Q: The target is the ATP-dependent Clp protease proteolytic subunit.

Target sequence: MSFVPMVIEQTNLGERSYDIYSRLLKDRIIMLNSEVTDESASTVIAQLLFLESQFPDKDINFYINSPGGSITAGMAIYDTMQYIKPDVSTICVGLAASMGSFLLSSGAKGKRFALPNSEILIHQPSVYGGFKGQATDIKIHTDWLLKTKDKLTKIYSNNTGQSIEKLESDMERDFFMSAEESKNYGLIDEILIR

Starting nanobody, numbered sequentially like the target: QVKLEESGGGLVQAGGSLRLSCAASGSISLNSLMGWFRQAPGKEREFVADILLVTGGTYYADSVKGRFTIYRDNYKNTVYLQMNSLKPEDTAVYYCNARDISTREDYWGQGTQVTVSS

In silico complex, binder last:
Amino acid sequence: MSFVPMVIEQTNLGERSYDIYSRLLKDRIIMLNSEVTDESASTVIAQLLFLESQFPDKDINFYINSPGGSITAGMAIYDTMQYIKPDVSTICVGLAASMGSFLLSSGAKGKRFALPNSEILIHQPSVYGGFKGQATDIKIHTDWLLKTKDKLTKIYSNNTGQSIEKLESDMERDFFMSAEESKNYGLIDEILIR
Amino acid sequence: QVKLEESGGGLVQAGGSLRLSCAASGSISLNSLMGWFRQAPGKEREFVADILLVTGGTYYADSVKGRFTIYRDNYKNTVYLQMNSLKPEDTAVYYCNARDISTREDYWGQGTQVTVSS
């Protein structure tokens, strides 16, 4: 059983009660606080589309604390972020790794943020458990993975201004960055310090 | 519009404590940083502490870390600064600030005087 915390807001018309996620959504805030899965992506996408339908010209605030996960689920979120009319601002809190850092860097230019103690990680895509089947099947999946790697790398290059060659080298293995390193790398635009 | 009202300032001896309050009228977006700056006479205004309303995450200037604590109430309309182990160099006018992250709009209070005597 999971609890959704309730919060109370004082308004000019009296007291209002919300579950926490509904209260956040009222302020156009979407949280990704988990692995990127078909389920978490579906929820994020539904919220993006809903917020667009309410106010297509107001920014959406996408908070990310995620180790990453499914590439196809992450791409679905990415495509939706680029498709909808509102700018999607991204904010890293805690960790943005793998598809989490991909989504972080894909926020609207000038509106990609991190808290000062955030950690950001990029690396090439991988497949847990490997590929199985006859030689032809393995080749099909390997070709897909390599094509996907190229696509993600090109998007990272556009988001950061880094060359394809540098990204390929840096992403060969896990590449950890502080918030400051990530800003210098071009993954974010500003660290939220005062 | 949002209005910020500070209270709790005053005169205190070195080593003492004060608690500042910042009450916000109107609705502040949870996509905001809310916190405190201070300005001593003849000096530039400097950051003290803030809290990101959506996460509750806090951040402190090095000069106050370990002595000051920022927190909010359950309703998120009031932010407090508990100031312990006060030193004469903490003497300043303390200003409450709220900043919407997306729009970058800032709201400032009028300030409250804190004076720490030796």

A: All structures and binding effects here are model predictions, not experimental findings.

Q: Is L33R, in the binder's CDR1, a good or bad idea for binding?

A: A bad idea; predicted binding drops sharply. Leu33 lies against target Arg194, and the mutant has no reliable pose. Placing another positive charge beside that arginine probably causes repulsion.

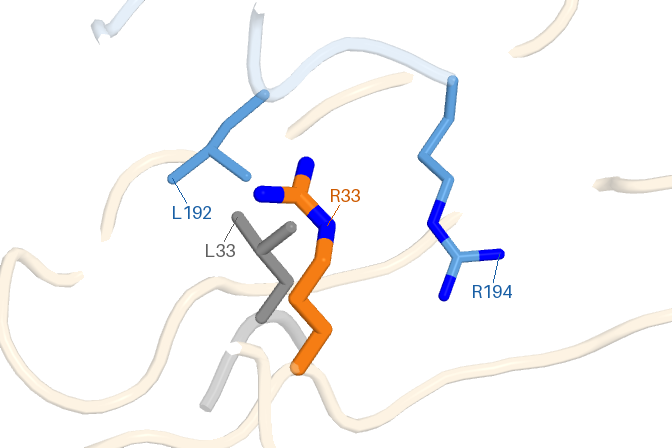
L33R is shown near target Leu192 and Arg194, with the old side chain gray, the new one orange and target residues blue. These views use one predicted model apiece and draw its polar contacts as dashes; the text goes by what most predictions agree on, which may be fewer bonds.

Q: Would swapping the incumbent, our best design so far, for the N31A candidate improve binding?

A: No, it is a large predicted setback. In CDR1, Asn31 touches target Ile29 and hydrogen-bonds to target Asn61 and Tyr63. Alanine's side chain cannot make those bonds, which may be why no convincing complex emerges.

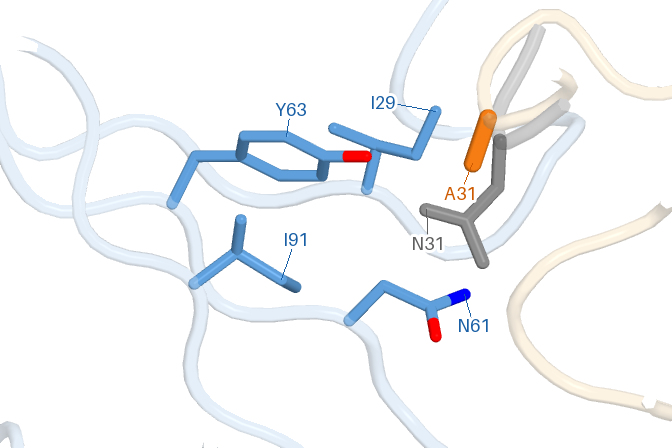
N31A is overlaid on the earlier pose beside target Ile29, Asn61 and Tyr63.

Q: With S29K, does the binder hold onto the target any differently?

A: Yes, it is predicted to lose hold. Ser29 in CDR1 only grazes target Asp27. Lysine might seem a natural partner for that acid, but the candidate's placement is uncertain, and the contacts don't explain the loss.

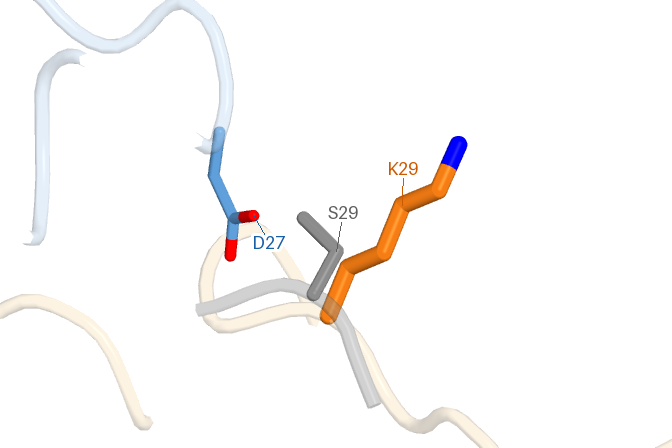
S29K is shown beside target Asp27.

Q: Does V54I hurt binding?

A: Yes, it hurts predicted binding badly. Val54 in CDR2 nestles against target Leu24, Ile29 and Tyr63. Isoleucine is also hydrophobic but slightly larger, so crowding is plausible, though there is no dependable pose to confirm it.

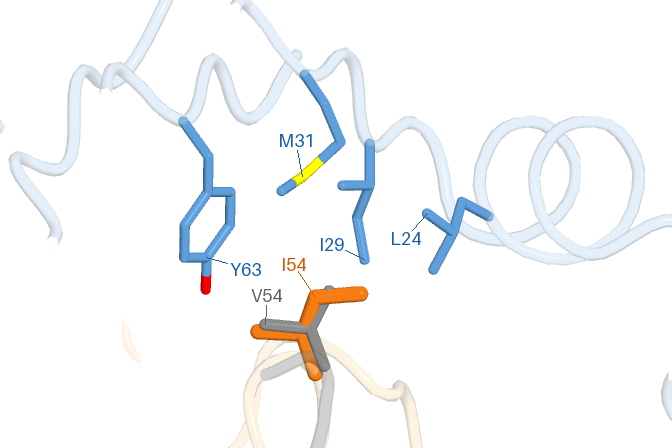
V54I is shown with target Leu24, Ile29, Met31 and Tyr63.

Q: Does S29I/L30Q weaken or strengthen the association?

A: It greatly weakens the modelled association, leaving the pose unresolved. Ser29 makes little contact, but its CDR1 neighbor Leu30 rests on target Arg23 and Leu24 and forms a backbone hydrogen bond with target Asp27. Polar glutamine may suit that packing poorly, although either mutation could be responsible.

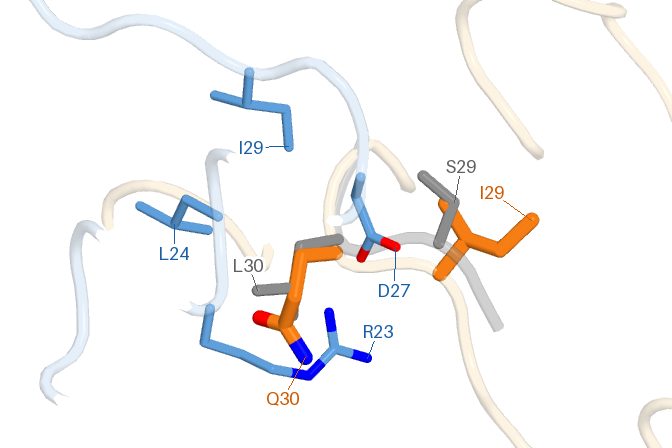
S29I/L30Q is shown near target Arg23, Leu24 and Asp27.

Q: What about I101A/S102I in CDR3: good idea or bad?

A: Bad; computed affinity falls steeply, with no clear binding mode. Ile101 sits against target Phe113 and Leu192, while Ser102 hydrogen-bonds to target Asp59. The pair removes hydrophobic bulk from one position and a hydroxyl from the other, and either loss could matter.

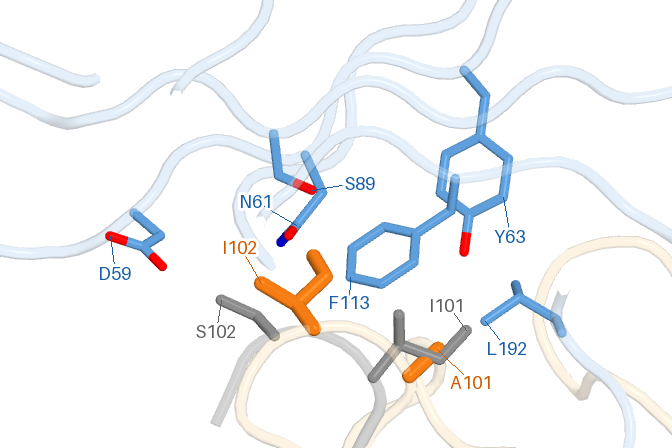
I101A/S102I is overlaid on the earlier pose near target Asp59, Phe113 and Leu192.

Q: Would replacing the incumbent with the Y59F candidate be an improvement?

A: No, it is predicted to be a lateral change, so Tyr59 stays. This CDR2 tyrosine leans on target Pro116, whereas phenylalanine only brushes target Leu115 and Pro116. The hydroxyl appears to contribute little.

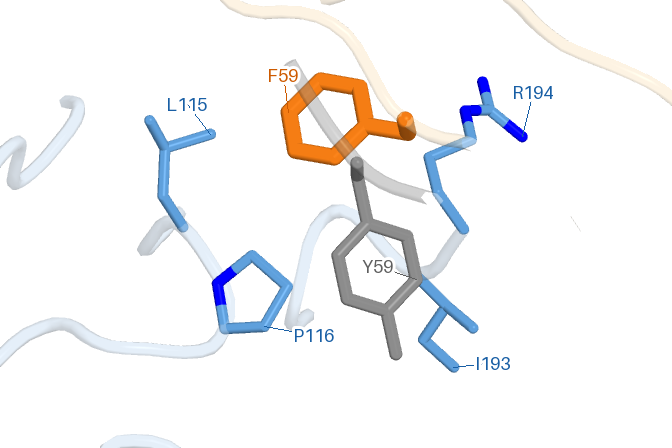
Y59F is shown with target Leu115, Pro116 and Ile193.

Q: If we swap in N31H/S102A, does the binder's hold change?

A: Not really; predicted binding is about the same. His31 keeps asparagine's contacts, including the hydrogen bonds to target Asn61 and Tyr63, and adds packing against target Tyr63 and Ile91. Ala102 gives up the bond to target Asp59 and just skims Asn61. A gain and a loss may cancel. The starting design remains the incumbent.

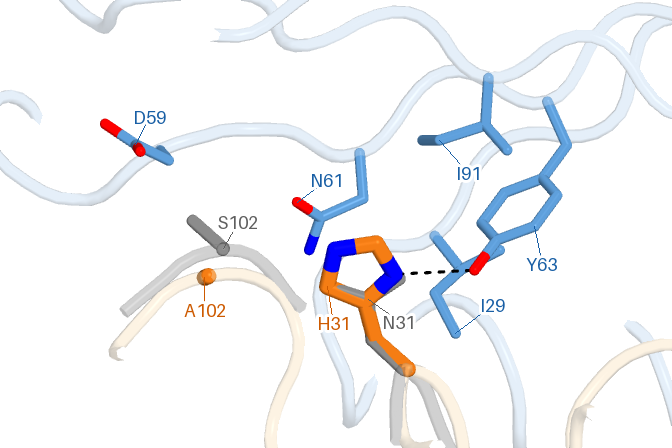
N31H/S102A is shown with target Asp59, Asn61, Tyr63 and Ile91.

Q: Does R99N/R104H hurt binding?

A: Yes, the predicted damage is severe. Both CDR3 arginines form salt bridges with target Glu190, and Arg104 also hydrogen-bonds to the backbone of target Gly110. The candidate cannot be placed reliably, perhaps because its shorter, largely neutral side chains leave that acid without a partner.

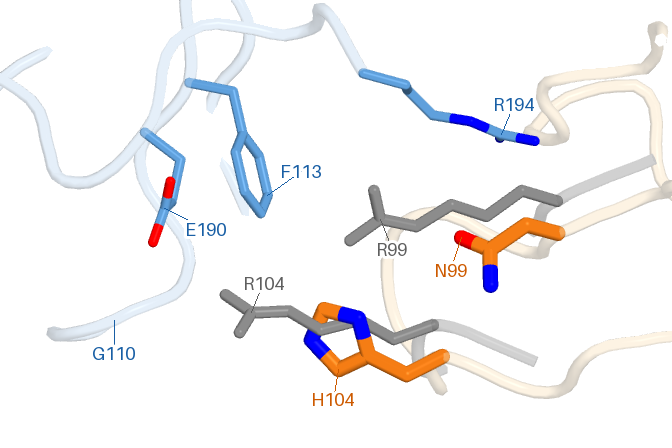
R99N/R104H is shown near target Gly110, Glu190 and Arg194.

Q: Does N31H/R99Y weaken or strengthen the association?

A: It strengthens the predicted association and becomes the incumbent. His31 again keeps its hydrogen bonds and extends its packing to target Tyr63 and Ile91. Tyr99 trades the salt bridge with target Glu190 for packing against target Arg194, whose salt bridge shifts from binder Asp50 to binder Asp106. Binder Ser102 also switches its hydrogen bond from target Asp59 to Asn61.

An aromatic ring may suit the surroundings of target Arg194 better than a positive charge does, but neither mutation is tested alone, so the credit belongs to the pair.

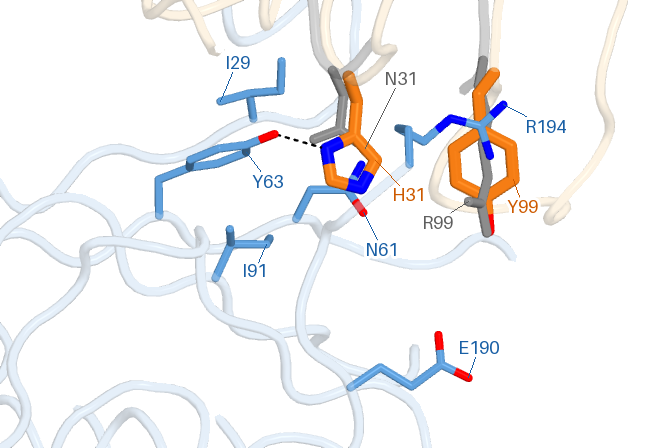
N31H/R99Y is shown with target Asn61, Tyr63, Ile91, Glu190 and Arg194.

Q: On this new incumbent, is S29D/V54T a good or bad idea?

A: A bad one; expected binding drops a long way, and the pose is uncertain. Asp29 could repel target Asp27, which serine lightly touches. Thr54 puts a hydroxyl where valine meets target Ile29 and Tyr63, possibly a poor fit for that greasy patch. The two effects cannot be separated.

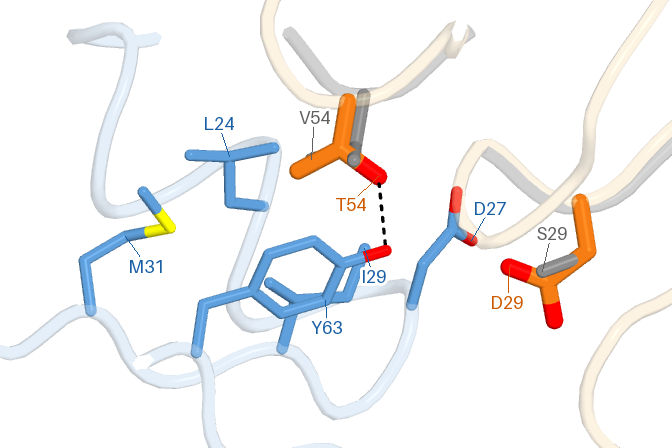
S29D/V54T is shown near target Asp27, Ile29 and Tyr63.

Q: Would the D106Y candidate improve on the incumbent?

A: No, it is a major setback in the predictions. Asp106 in CDR3 pairs with target Arg194, and bulky, neutral tyrosine cannot replace that salt bridge. No trustworthy pose remains, suggesting that the charge pairing matters.

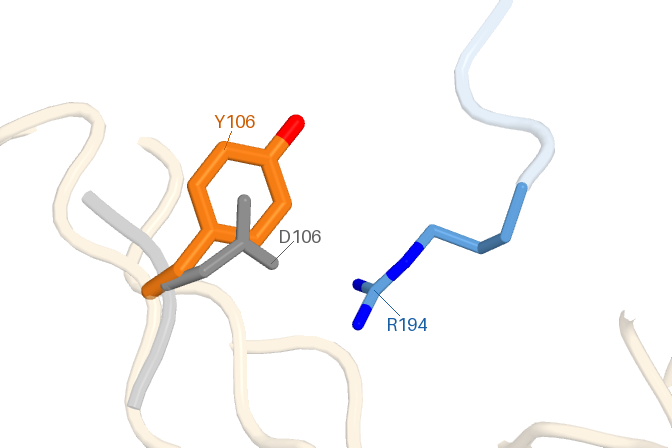
D106Y is shown beside target Arg194.

Q: With Y99E, does the binder hold on any differently?

A: Yes, it loses much of its predicted hold. Tyr99 lies against target Arg194, and although glutamate could in principle pair with arginine, no settled complex appears. Losing the ring may be costly, as may adding an acid near target Glu190 and binder Asp106.

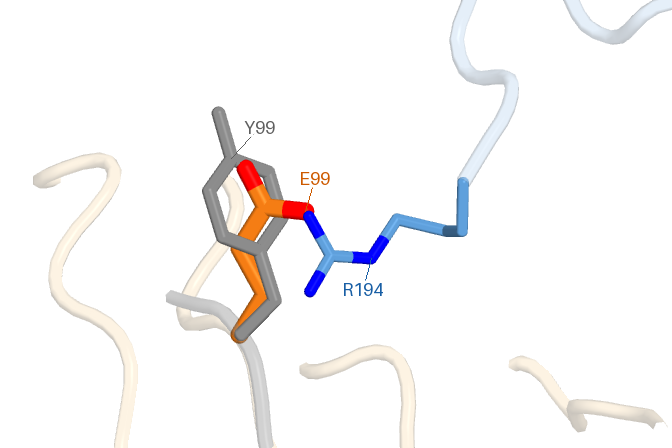
Y99E is overlaid on the earlier pose beside target Arg194.

Q: Does V54A hurt binding?

A: No, it helps predicted binding and is carried forward. Valine contacts target Ile29 and Tyr63, while alanine keeps only Tyr63. However, binder Leu30 gains contact with target Leu24, and binder Thr55 with target Tyr63, even as binder Ser102 loses its bond to target Asn61. A smaller side chain may let the loops settle closer, which would also fit the poor result with isoleucine.

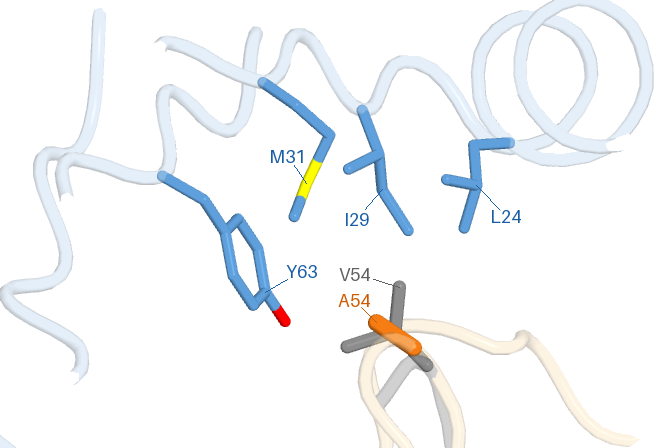
V54A is shown with target Leu24, Ile29, Met31 and Tyr63.

Q: Does H31W/I101M weaken or strengthen the association?

A: It weakens the computed association drastically, leaving no credible pose. Tryptophan may be too large where His31 fits among target Ile29, Asn61, Tyr63 and Ile91. Flexible methionine may also cover target Phe113 and Leu192 less well than Ile101 does. Neither can be blamed alone.

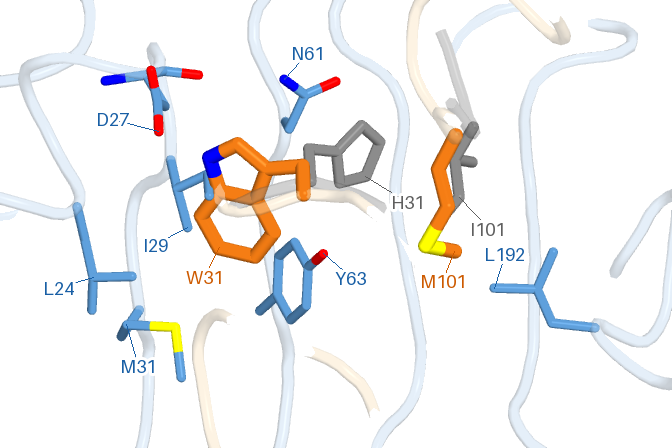
H31W/I101M is overlaid on the earlier pose near target Ile29, Asn61, Tyr63 and Leu192.

Q: Is R104N a good or bad idea for binding?

A: A bad idea; predicted binding drops. Arg104 reaches target Glu190 and the backbone of target Gly110, whereas Asn104 makes no lasting contact. Asparagine lacks the charge and is probably too short to span the gap.

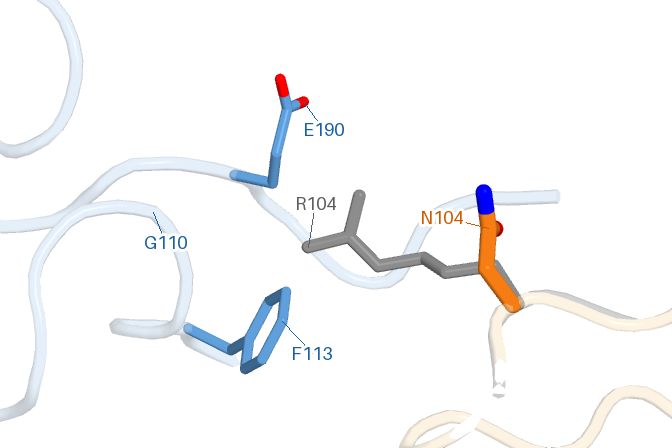
R104N is shown with target Gly110, Phe113 and Glu190.

Q: Would swapping the incumbent for the G57S candidate improve binding?

A: Yes, it is a predicted improvement, and the mutation is kept. Gly57 in CDR2 has no consistent contact, while serine lightly touches target Val93 and Leu115. Such faint contacts hardly explain the gain, though replacing flexible glycine might steady the loop.

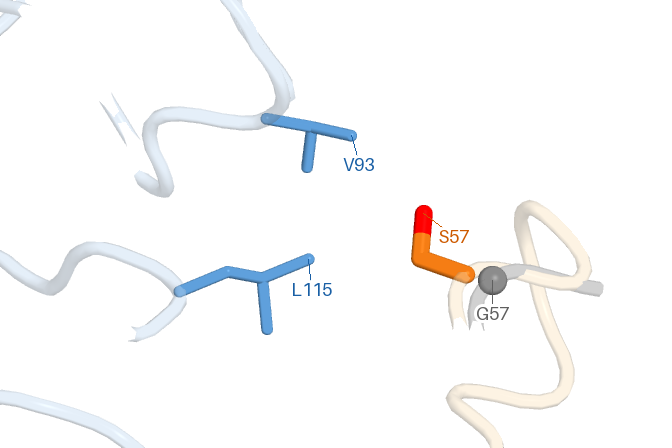
G57S is shown near target Val93 and Leu115.

Q: Which design comes out best overall?

A: The one carrying N31H/V54A/G57S/R99Y, which has a confidently modelled interface and is predicted to bind far better than the start.

Final sequence: QVKLEESGGGLVQAGGSLRLSCAASGSISLHSLMGWFRQAPGKEREFVADILLATGSTYYADSVKGRFTIYRDNYKNTVYLQMNSLKPEDTAVYYCNAYDISTREDYWGQGTQVTVSS

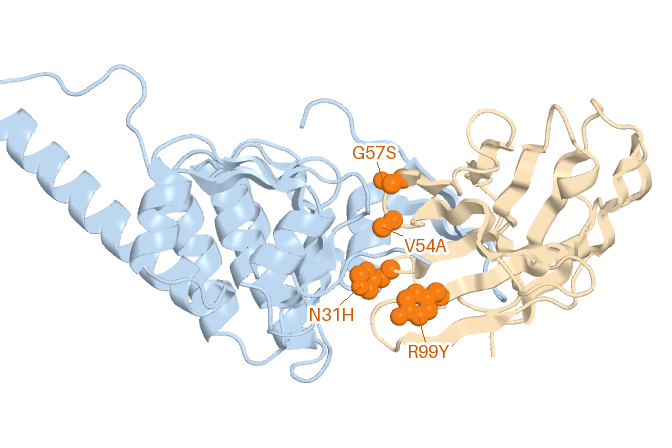
The whole final complex is shown with the target pale blue, the binder pale orange and the side chains that differ from the start as orange spheres.

Q: What does this target want from a binder?

A: The predictions favor surrounding target Arg194 with hydrophobic, aromatic and acidic partners. Binder Leu33, Tyr99 and the framework residues Phe37 and Phe47 pack around it, Asn97 hydrogen-bonds to it, and Asp106 supplies the opposite charge. They also favor a long, positive side chain at binder position 104 for target Glu190 and Gly110, with hydrophobic Ile101 retained against target Phe113 and Leu192.

Around target Tyr63, the favored arrangement has a medium-sized hydrogen-bonding residue such as histidine at binder position 31 and a small alanine at 54. Binder Leu30 covers target Arg23 and Leu24, while binder Leu52 and Thr55 add packing on Tyr63. Serine is preferred to glycine at binder position 57, and either tyrosine or phenylalanine is tolerated at 59.

In the binder, the predictions argue against positive charge at 29 or 33, alanine at 31, extra bulk at 54, an acid at 99, and losing the charges at 104 or 106. A nearby opposite charge on the target is not enough to make a mutation helpful; size and packing appear to matter as well.